A single phenylalanine, set in a strand of the target, lay at the heart of this site: the starting binder gathered more of its side chains around it than around any other target residue. The target was the protein UPF0237 ENN33_10635 from Ignavibacteria, and the binder was a nanobody, the small single-domain antibody fragment that grips with three variable loops, CDR1 to CDR3.

Target sequence: MEKFPADDSTPASNELAEGRVIITSFGLNEPGIVAAITKSLSEAKCDIQDISQKLMEEFFTMIMIVDITNSPKDFKELQQELKEVAEKLNIKIYLQHEDVFRMMHRL

Starting nanobody sequence: QVQLVESGGGLVQAGGSLRLSCAASGFTEPDLVEAWYRQAPGKEREWVAAIQTWNGRTKYADSVKGRFTISRDNAKNTVYLQMNSLKPEDTAVYYCYVFTLREYWGQGTQVTVSA

The predicted pose of the binder on its target:
Amino acid sequence: MEKFPADDSTPASNELAEGRVIITSFGLNEPGIVAAITKSLSEAKCDIQDISQKLMEEFFTMIMIVDITNSPKDFKELQQELKEVAEKLNIKIYLQHEDVFRMMHRL
Amino acid sequence: QVQLVESGGGLVQAGGSLRLSCAASGFTEPDLVEAWYRQAPGKEREWVAAIQTWNGRTKYADSVKGRFTISRDNAKNTVYLQMNSLKPEDTAVYYCYVFTLREYWGQGTQVTVSA
Repeated sequence: MEKFPADDSTPASNELAEGRVIITSFGLNEPGIVAAITKSLSEAKCDIQDISQKLMEEFFTMIMIVDITNSPKDFKELQQELKEVAEKLNIKIYLQHEDVFRMMHRL
Repeated sequence: QVQLVESGGGLVQAGGSLRLSCAASGFTEPDLVEAWYRQAPGKEREWVAAIQTWNGRTKYADSVKGRFTISRDNAKNTVYLQMNSLKPEDTAVYYCYVFTLREYWGQGTQVTVSA
């Protein structure tokens, strides 16, 4: 049983919390933005775990924590799909792995 | 450090024009929403106009549509507010405003429109 302690040497395991992404979106507000984003995520079998949204009548910003573990689409495919949604909605959407996002905020 | 510096304010007679500028420094982010707000004495700050830097899409408050134009010079990271057909009710401190996930405000520039 002496070889399994080597697995404890994966100090980056929580940095590789591999199923969660942070989606940030912002731009000029229009009706239907949230519905379009959440529809795209639902169709990709993503689990939205948290939403933080700020509206100032003319402006939209939203941060979502999303679990993509069960999605048939990988990170790059989701990123491309959300880029297309963002272009259609005339907003910006950024997709980041959760561990990268958390590292940036600790720095 | 991001800084927003407004210029171009002043005194102008009704019917006149002014162009406000807001120079951004320290900004490395390419995708921003830039806007102008104004606050008249005794009133709440109100939104005037906005532009998205990545596609040039604009929006205007109803009170300024057809008279004011927001634009930007991407090379200088500078946003402008061209104000035409000015009215005494346009008298206010005008603030440059930028956001993405964080908000940034300028110090304001006074515009006074005399009758």

Residues are numbered sequentially along each chain as shown. The phenylalanine is the target's Phe59. Around it ran a largely nonpolar strand surface, with Phe26, Gly27, Leu28 and Ile63. Charged and polar groups bordered it: Lys92, Lys54, Glu30, Glu57, Asn90 and His105. In the starting model, the binder's Val33, Ala35, Tyr37, Trp47, Ala50, Tyr97 and Phe99 all met Phe59, while Asp31 paired with Lys92, Arg57 and Lys59 with Glu30, and Glu103 with Lys54. The structures were computed, and every effect on binding described here came from a computed interface score, not from an experiment.

For the W54L + L101I mutant, the predicted strength of binding shrank greatly, and the parent was kept. In the parent, Trp54 of CDR2 lay against the target's Phe26, Gly27, Ile91 and Lys92; Leu54 only grazed Thr24 and His105, in a different pose. In CDR3, Leu101 had touched Thr24, whereas Ile101 met Ile63 and Ile65 instead. The loss of a large aromatic surface at position 54 probably mattered, though the mutations were not separated.

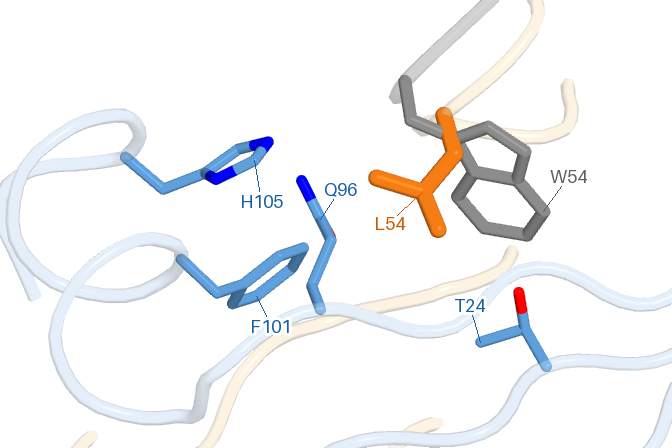
Close-up of W54L near the target's Thr24, Phe101 and His105, with the old side chain gray, the new one orange and target residues blue, the old binder laid onto the new pose. Only one of the repeated predictions is pictured each time, with dashes for its possible hydrogen bonds; the text counts only contacts that most of the models share.

Taken together, A35R + A50L + R57F appeared in the model to disfavor binding strongly, so the parent stayed. Ala35 in CDR1 and Ala50 in CDR2 had both rested on the target's Phe59, and Arg57 in CDR2 had touched Leu28 and Asn90 while pairing with Glu30. The mutant could not be placed with confidence, so its new contacts cannot be read. One likely burden was the bulk and charge of Arg35 beside an aromatic ring.

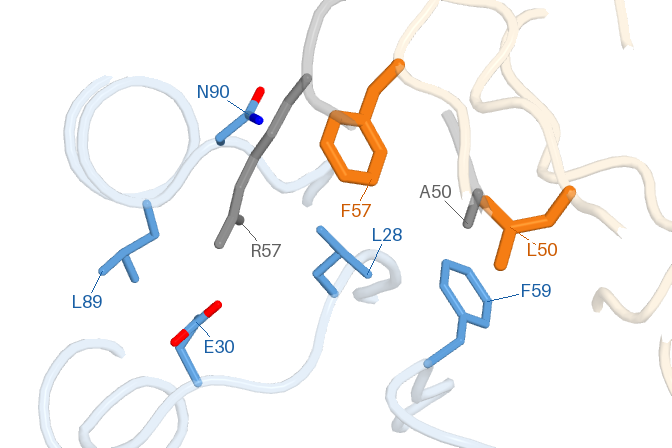
Close-up of R57F and A50L, with the target's Leu28, Glu30, Phe59 and Asn90.

The modeled complex suggested that A35P + F99Y + L101M, versus the parent, loosened binding to the target, and the parent was retained. Pro35 lost the contact Ala35 had made with Phe59. In CDR3, Tyr99 kept Phe59 and added Lys54 and Thr61, while Met101 exchanged Thr24 for Ile63, Phe101 and His105. Elsewhere, the binder's Tyr37, Trp47 and Ala50 came away from Phe59. That thinning of nonpolar contact may have outweighed the gains.

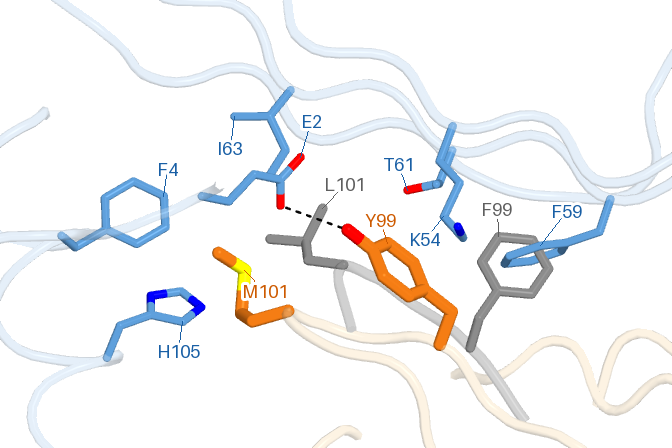
Close-up of F99Y and L101M beside the target's Lys54, Phe59, Ile63 and His105, the old binder laid onto the new pose.

For the R57H + F99Y + L101D mutant, the predicted strength of binding shrank, leaving the parent in place. His57 still touched the target's Leu28 but lost Asn90 and the salt bridge to Glu30. Tyr99 held Phe59 and reached Phe26 and Thr61; Asp101 gave up Thr24 and merely brushed His105. The binder's Tyr37, Trp47 and Ala50 again lost Phe59. The missing charge pair at position 57 was one plausible cost among several.

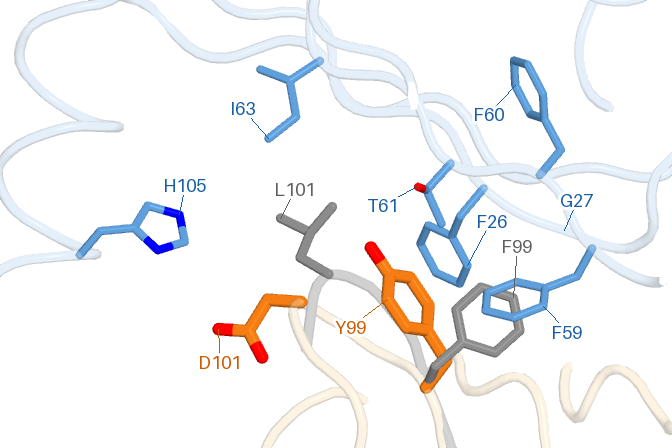
Close-up of F99Y and L101D, with the target's Phe26, Phe59, Thr61 and His105.

Taken together, D31F + Y97K appeared in the model to disfavor binding strongly; the parent did not change. Asp31 in CDR1 had formed a salt bridge with the target's Lys92 and a hydrogen bond with Tyr94, and Tyr97 in CDR3 had lain on Phe59. No reliable placement emerged for the mutant. Phe31 could not supply the negative charge that had answered Lys92, which probably contributed.

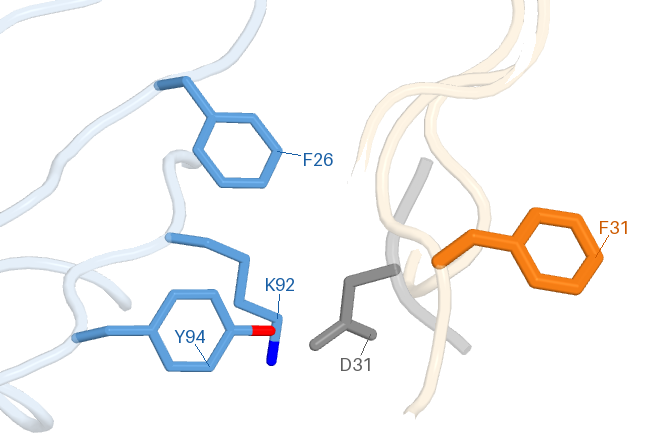
Close-up of D31F, with the target's Phe26, Lys92 and Tyr94.

The modeled complex suggested that P30E + R57Y + L101R, versus the parent, left binding to the target about unchanged, and the parent was not replaced. Position 30, in CDR1, had no steady contact before or after. Tyr57 kept Leu28 and Asn90 and exchanged the salt bridge with Glu30 for a hydrogen bond. Arg101 lost Thr24 and hardly met His105. The binder's Val33 and Phe99 gained Phe26, while Glu103 lost its salt bridge with Lys54. Tyrosine's polar, aromatic side chain seems to have covered much of arginine's role here.

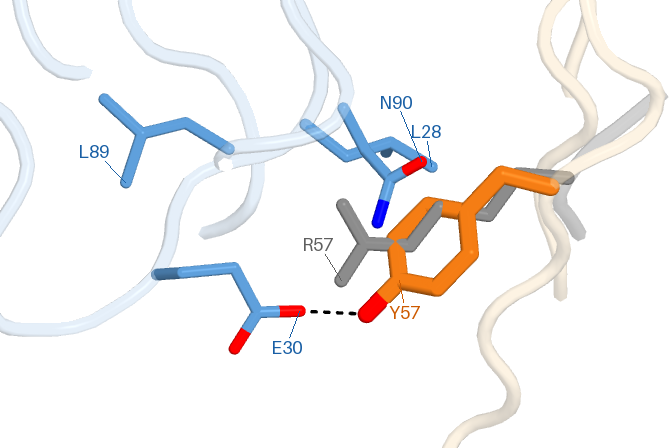
Close-up of R57Y, with the target's Leu28, Glu30 and Asn90.

For the K59L + T100R + L101R mutant, the predicted strength of binding shrank greatly, and the parent was kept. Lys59 in CDR2 had touched Leu28, hydrogen-bonded to the backbone of Asn29 and paired with Glu30. In CDR3, Thr100 had lightly met Phe26 and Thr61, and Leu101 had touched Thr24. The new pose was too uncertain to interpret. Leucine could not replace lysine's charge, but two added arginines may have done as much harm.

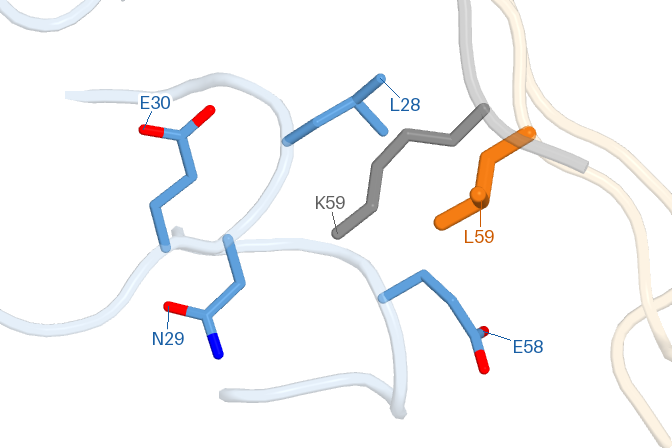
Close-up of K59L, with the target's Leu28, Asn29, Glu30 and Glu58.

Taken together, A50F + K59H appeared in the model to favor binding, and this mutant became the new parent. Phe50 lay on both Leu28 and Phe59, where Ala50 had met only Phe59. His59 gave up lysine's contacts, including the Glu30 salt bridge, for a hydrogen bond with Asn90. Asp31 now also touched Tyr94, and Tyr37 met Glu57 and hydrogen-bonded to Glu58, though Trp47 lost Glu58 and Phe59. The larger aromatic side chain at position 50 offers a reasonable explanation, but the pair was not split.

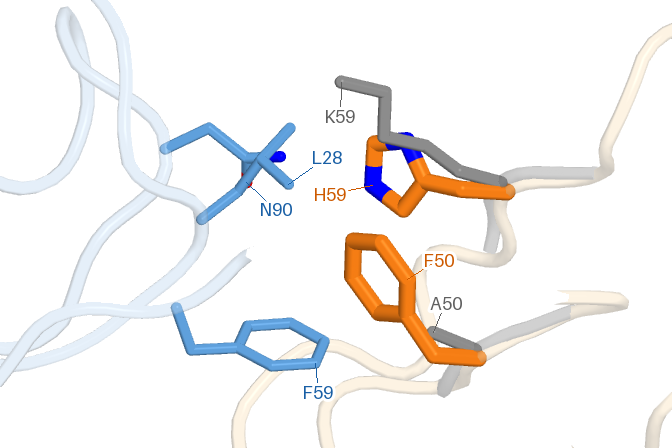
Close-up of K59H and A50F, with the target's Leu28, Phe59 and Asn90, the old binder laid onto the new pose.

The modeled complex suggested that P30Q + F99E + T100A, versus the parent, greatly loosened binding to the target, so the parent stood. Phe99 had been surrounded by the target's Phe26, Met56, Phe59, Phe60 and Thr61; Thr100 had touched Phe26, and Pro30 had only skimmed Tyr94. The mutant's position was not predicted reliably. A negative charge at position 99, amid mostly nonpolar neighbors, was the likeliest liability.

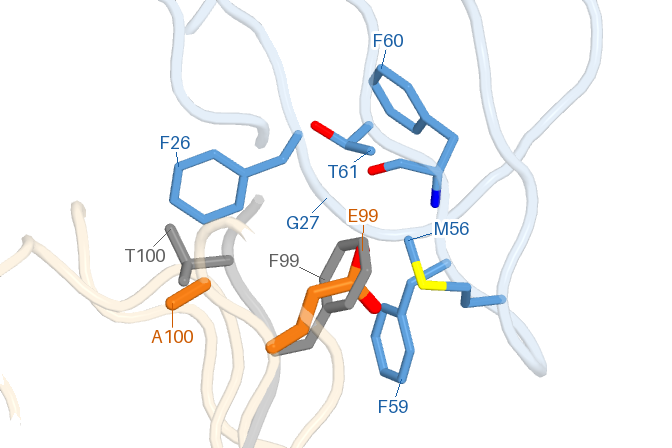
Close-up of F99E and T100A, with the target's Phe26, Met56, Phe59 and Thr61, the variant laid onto the earlier design's pose.

For the P30I + R57I mutant, the predicted strength of binding shrank greatly, and the parent remained. Ile30 lost the faint touch on Tyr94. Arg57, which now hydrogen-bonded to the target's Asn90, gave way to an isoleucine that scarcely met it. The pose shifted: Tyr37 exchanged its Glu57 and Glu58 contacts for Met56, while Phe50 gained Glu58 and Trp54 gained Gly27. Isoleucine's nonpolar side chain could not keep the Asn90 hydrogen bond, but that alone hardly explains so large a drop.

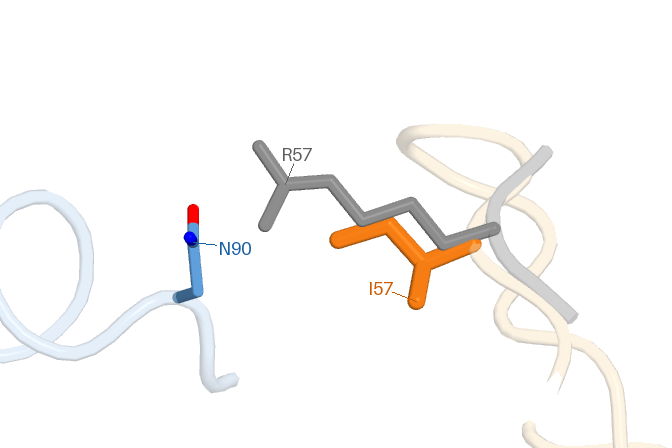
Close-up of R57I beside the target's Asn90, the old binder laid onto the new pose.

Taken together, R57F + L101F + E103G appeared in the model to disfavor binding, and the parent was unchanged. Phe57 touched Asn90 without the former hydrogen bond. Phe101 kept Thr24 and added Phe26 and Tyr94. Glu103 had lain on Met56 with the like-charged Glu57 nearby; Gly103 removed that charge but barely reached Met56. The contacts, mixed as they were, did not settle why the mutant fell short.

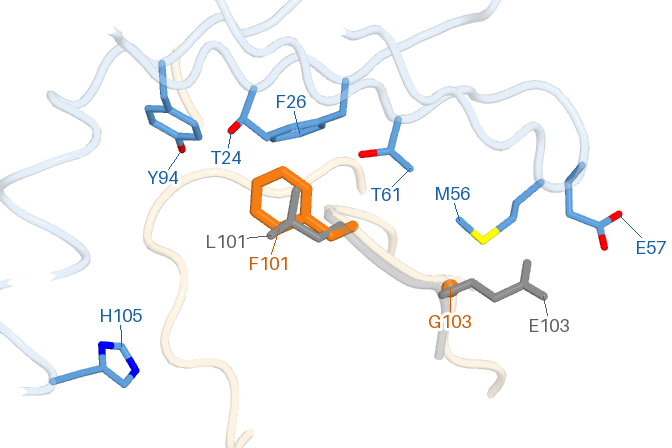
Close-up of L101F and E103G, with the target's Thr24, Phe26, Met56, Glu57 and Tyr94.

The modeled complex suggested that F50Y + Y97E, versus the parent, greatly loosened binding to the target; the parent was retained. Phe50 had covered Leu28 and Phe59, and Tyr97 had lain against Glu57 and Phe59. The mutant gave no trustworthy pose. Glu97 brought a negative charge to a place where the target already had Glu57, a probable source of repulsion, though the added hydroxyl of Tyr50 was not tested separately.

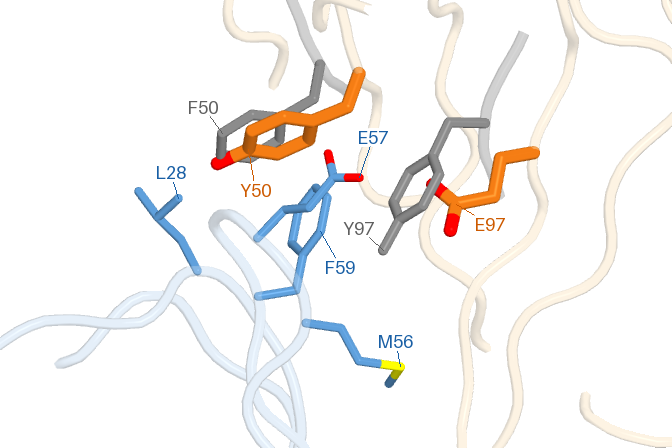
Close-up of F50Y and Y97E, with the target's Leu28, Glu57 and Phe59.

For the W54N + H59S mutant, the predicted strength of binding shrank greatly, and the parent held its place. Trp54 had covered Phe26, Ile91 and Lys92; Asn54 only grazed Lys92. His59 had hydrogen-bonded to Asn90, while Ser59 just met Glu58, all in a different pose. As with leucine earlier, a smaller side chain at position 54 gave up the broad aromatic contact, a likely part of the loss.

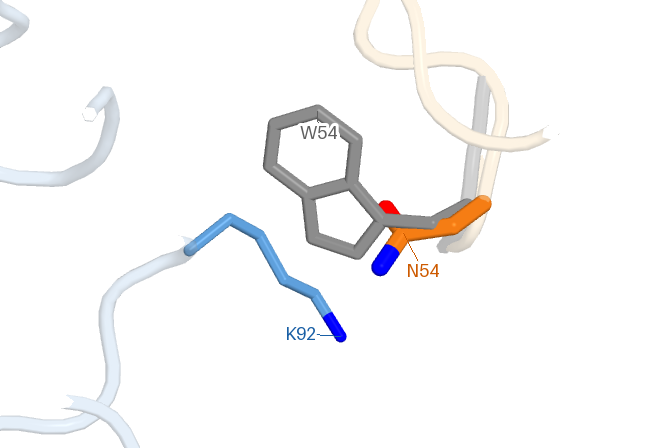
Close-up of W54N beside the target's Lys92, the old binder laid onto the new pose.

Taken together, D31I + R57Y appeared in the model to disfavor binding strongly, so the parent went forward unaltered. Asp31 had held Lys92 by a salt bridge and Tyr94 by a hydrogen bond, and Arg57 had hydrogen-bonded to Asn90. The new arrangement could not be modeled confidently. Because R57Y had earlier belonged to a mutant predicted to be neutral, the loss of negative charge at position 31 was the stronger suspect, although the parent had since changed.

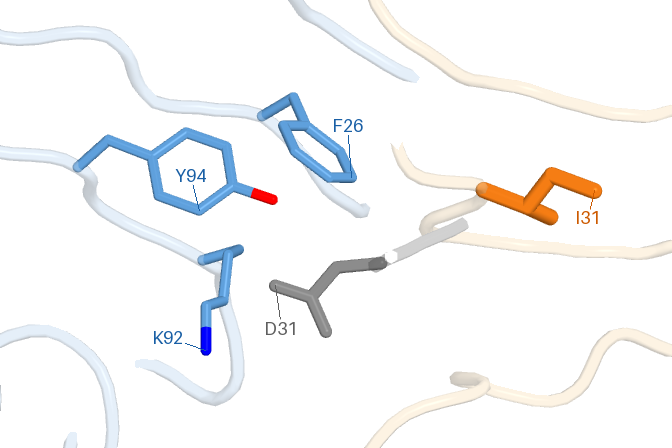
Close-up of D31I, with the target's Phe26, Lys92 and Tyr94, the variant laid onto the earlier design's pose.

The modeled complex suggested that V33I + F99M + R102E, versus the parent, tightened binding to the target, and this mutant became the new parent. Ile33 in CDR1 kept Phe26 and Phe59 and added Gly27. Met99 retained Phe26 and Phe59 but lost Met56, Phe60 and Thr61. At position 102, in CDR3, contact was marginal in both versions. Thr100 gained a hydrogen bond from its backbone to Thr61, and Leu101 added Ile63 and His105. The slightly larger nonpolar side chain at position 33 may have helped, but no single mutation was isolated.

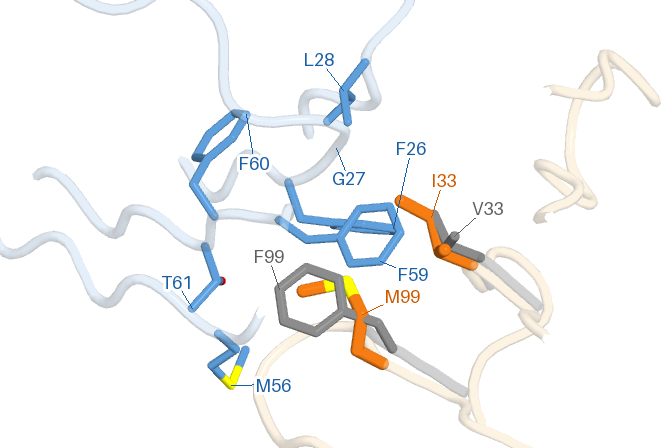
Close-up of F99M and V33I, with the target's Phe26, Gly27, Phe59 and Thr61.

For the E29D + M99W + L101N mutant, the predicted strength of binding shrank greatly, and the parent was kept. Glu29 in CDR1 had hydrogen-bonded to His105, Met99 had met Phe26 and Phe59, and Leu101 had touched Thr24, Ile63 and His105. The mutant's pose was too doubtful to show what replaced them. Trp99 was much bulkier and Asn101 more polar than what they replaced; either could have disturbed CDR3.

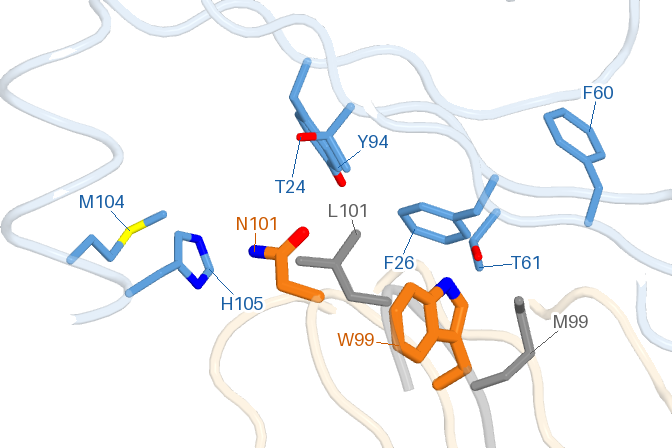
Close-up of M99W and L101N, with the target's Thr24, Phe26, Thr61 and His105.

Taken together, Q52Y + M99L appeared in the model to disfavor binding, and the parent was left as it was. Tyr52 in CDR2 touched Asn90 and hydrogen-bonded to the backbone of Leu28 and Asn90, where Gln52 had made one hydrogen bond with Asn90. Leu99 kept Phe59 and gained Met56 and Thr61 but lost Phe26. Nearby, Thr100 lost Phe26 and its backbone hydrogen bond to Thr61, and Leu101 lost Ile63. This weakening of CDR3 contacts may have offset the gains of Tyr52.

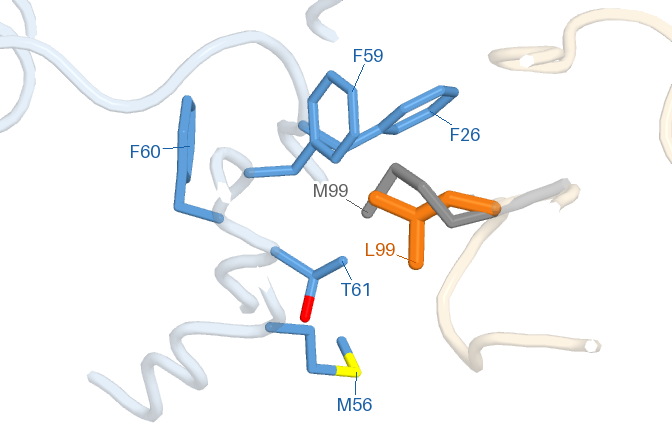
Close-up of M99L, with the target's Phe26, Met56, Phe59 and Thr61.

The best design was therefore the V33I + F99M + R102E mutant, built on A50F + K59H. It was predicted to bind far better than the starting nanobody, with a confidently modeled interface.

Final nanobody sequence: QVQLVESGGGLVQAGGSLRLSCAASGFTEPDLIEAWYRQAPGKEREWVAFIQTWNGRTHYADSVKGRFTISRDNAKNTVYLQMNSLKPEDTAVYYCYVMTLEEYWGQGTQVTVSA

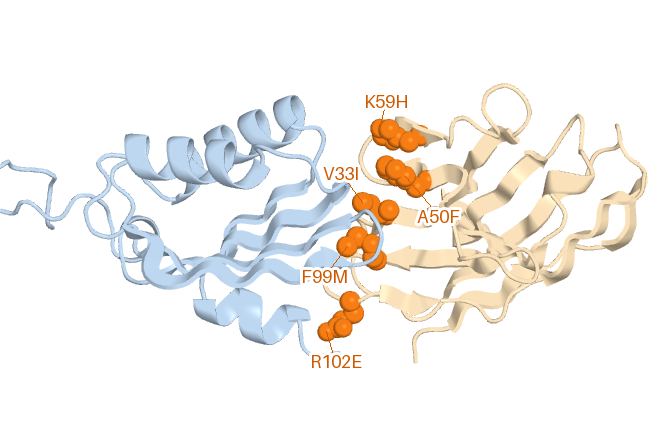
The whole final complex, with the target pale blue, the binder pale orange and the side chains that differ from the start shown as orange spheres.

What this target wanted, as far as the predictions show, was a nonpolar center with well-placed charges at its edge. Around the target's Phe59, Phe26 and Leu28, they favored isoleucine at binder position 33 and phenylalanine at 50, with tyrosine kept at 97; both charged replacements at 97 belonged to mutants that fared far worse. Trp54 deserved protection, since leucine and asparagine there each accompanied a large loss. Position 99 favored methionine in the final setting, while the mutants carrying tyrosine, leucine, tryptophan or glutamate there all fell behind. Leu101 was also best kept: no replacement came with a gain, though arginine once appeared in a neutral mutant.

At the rim, Asp31 suited Lys92, and neither nonpolar substitute tried there held up. Glu29 reached His105, and Arg45, in the framework, paired with Glu57. Position 57 was more forgiving of tyrosine than of isoleucine, but only within mixed mutants. Histidine at 59 was carried forward, while leucine and serine accompanied large losses. The predictions therefore advised against putting charge into the nonpolar center, trimming Trp54 or removing the negative charge at 31. Since the mutations were always made in groups, these remain preferences of the model, not proven effects of single residues.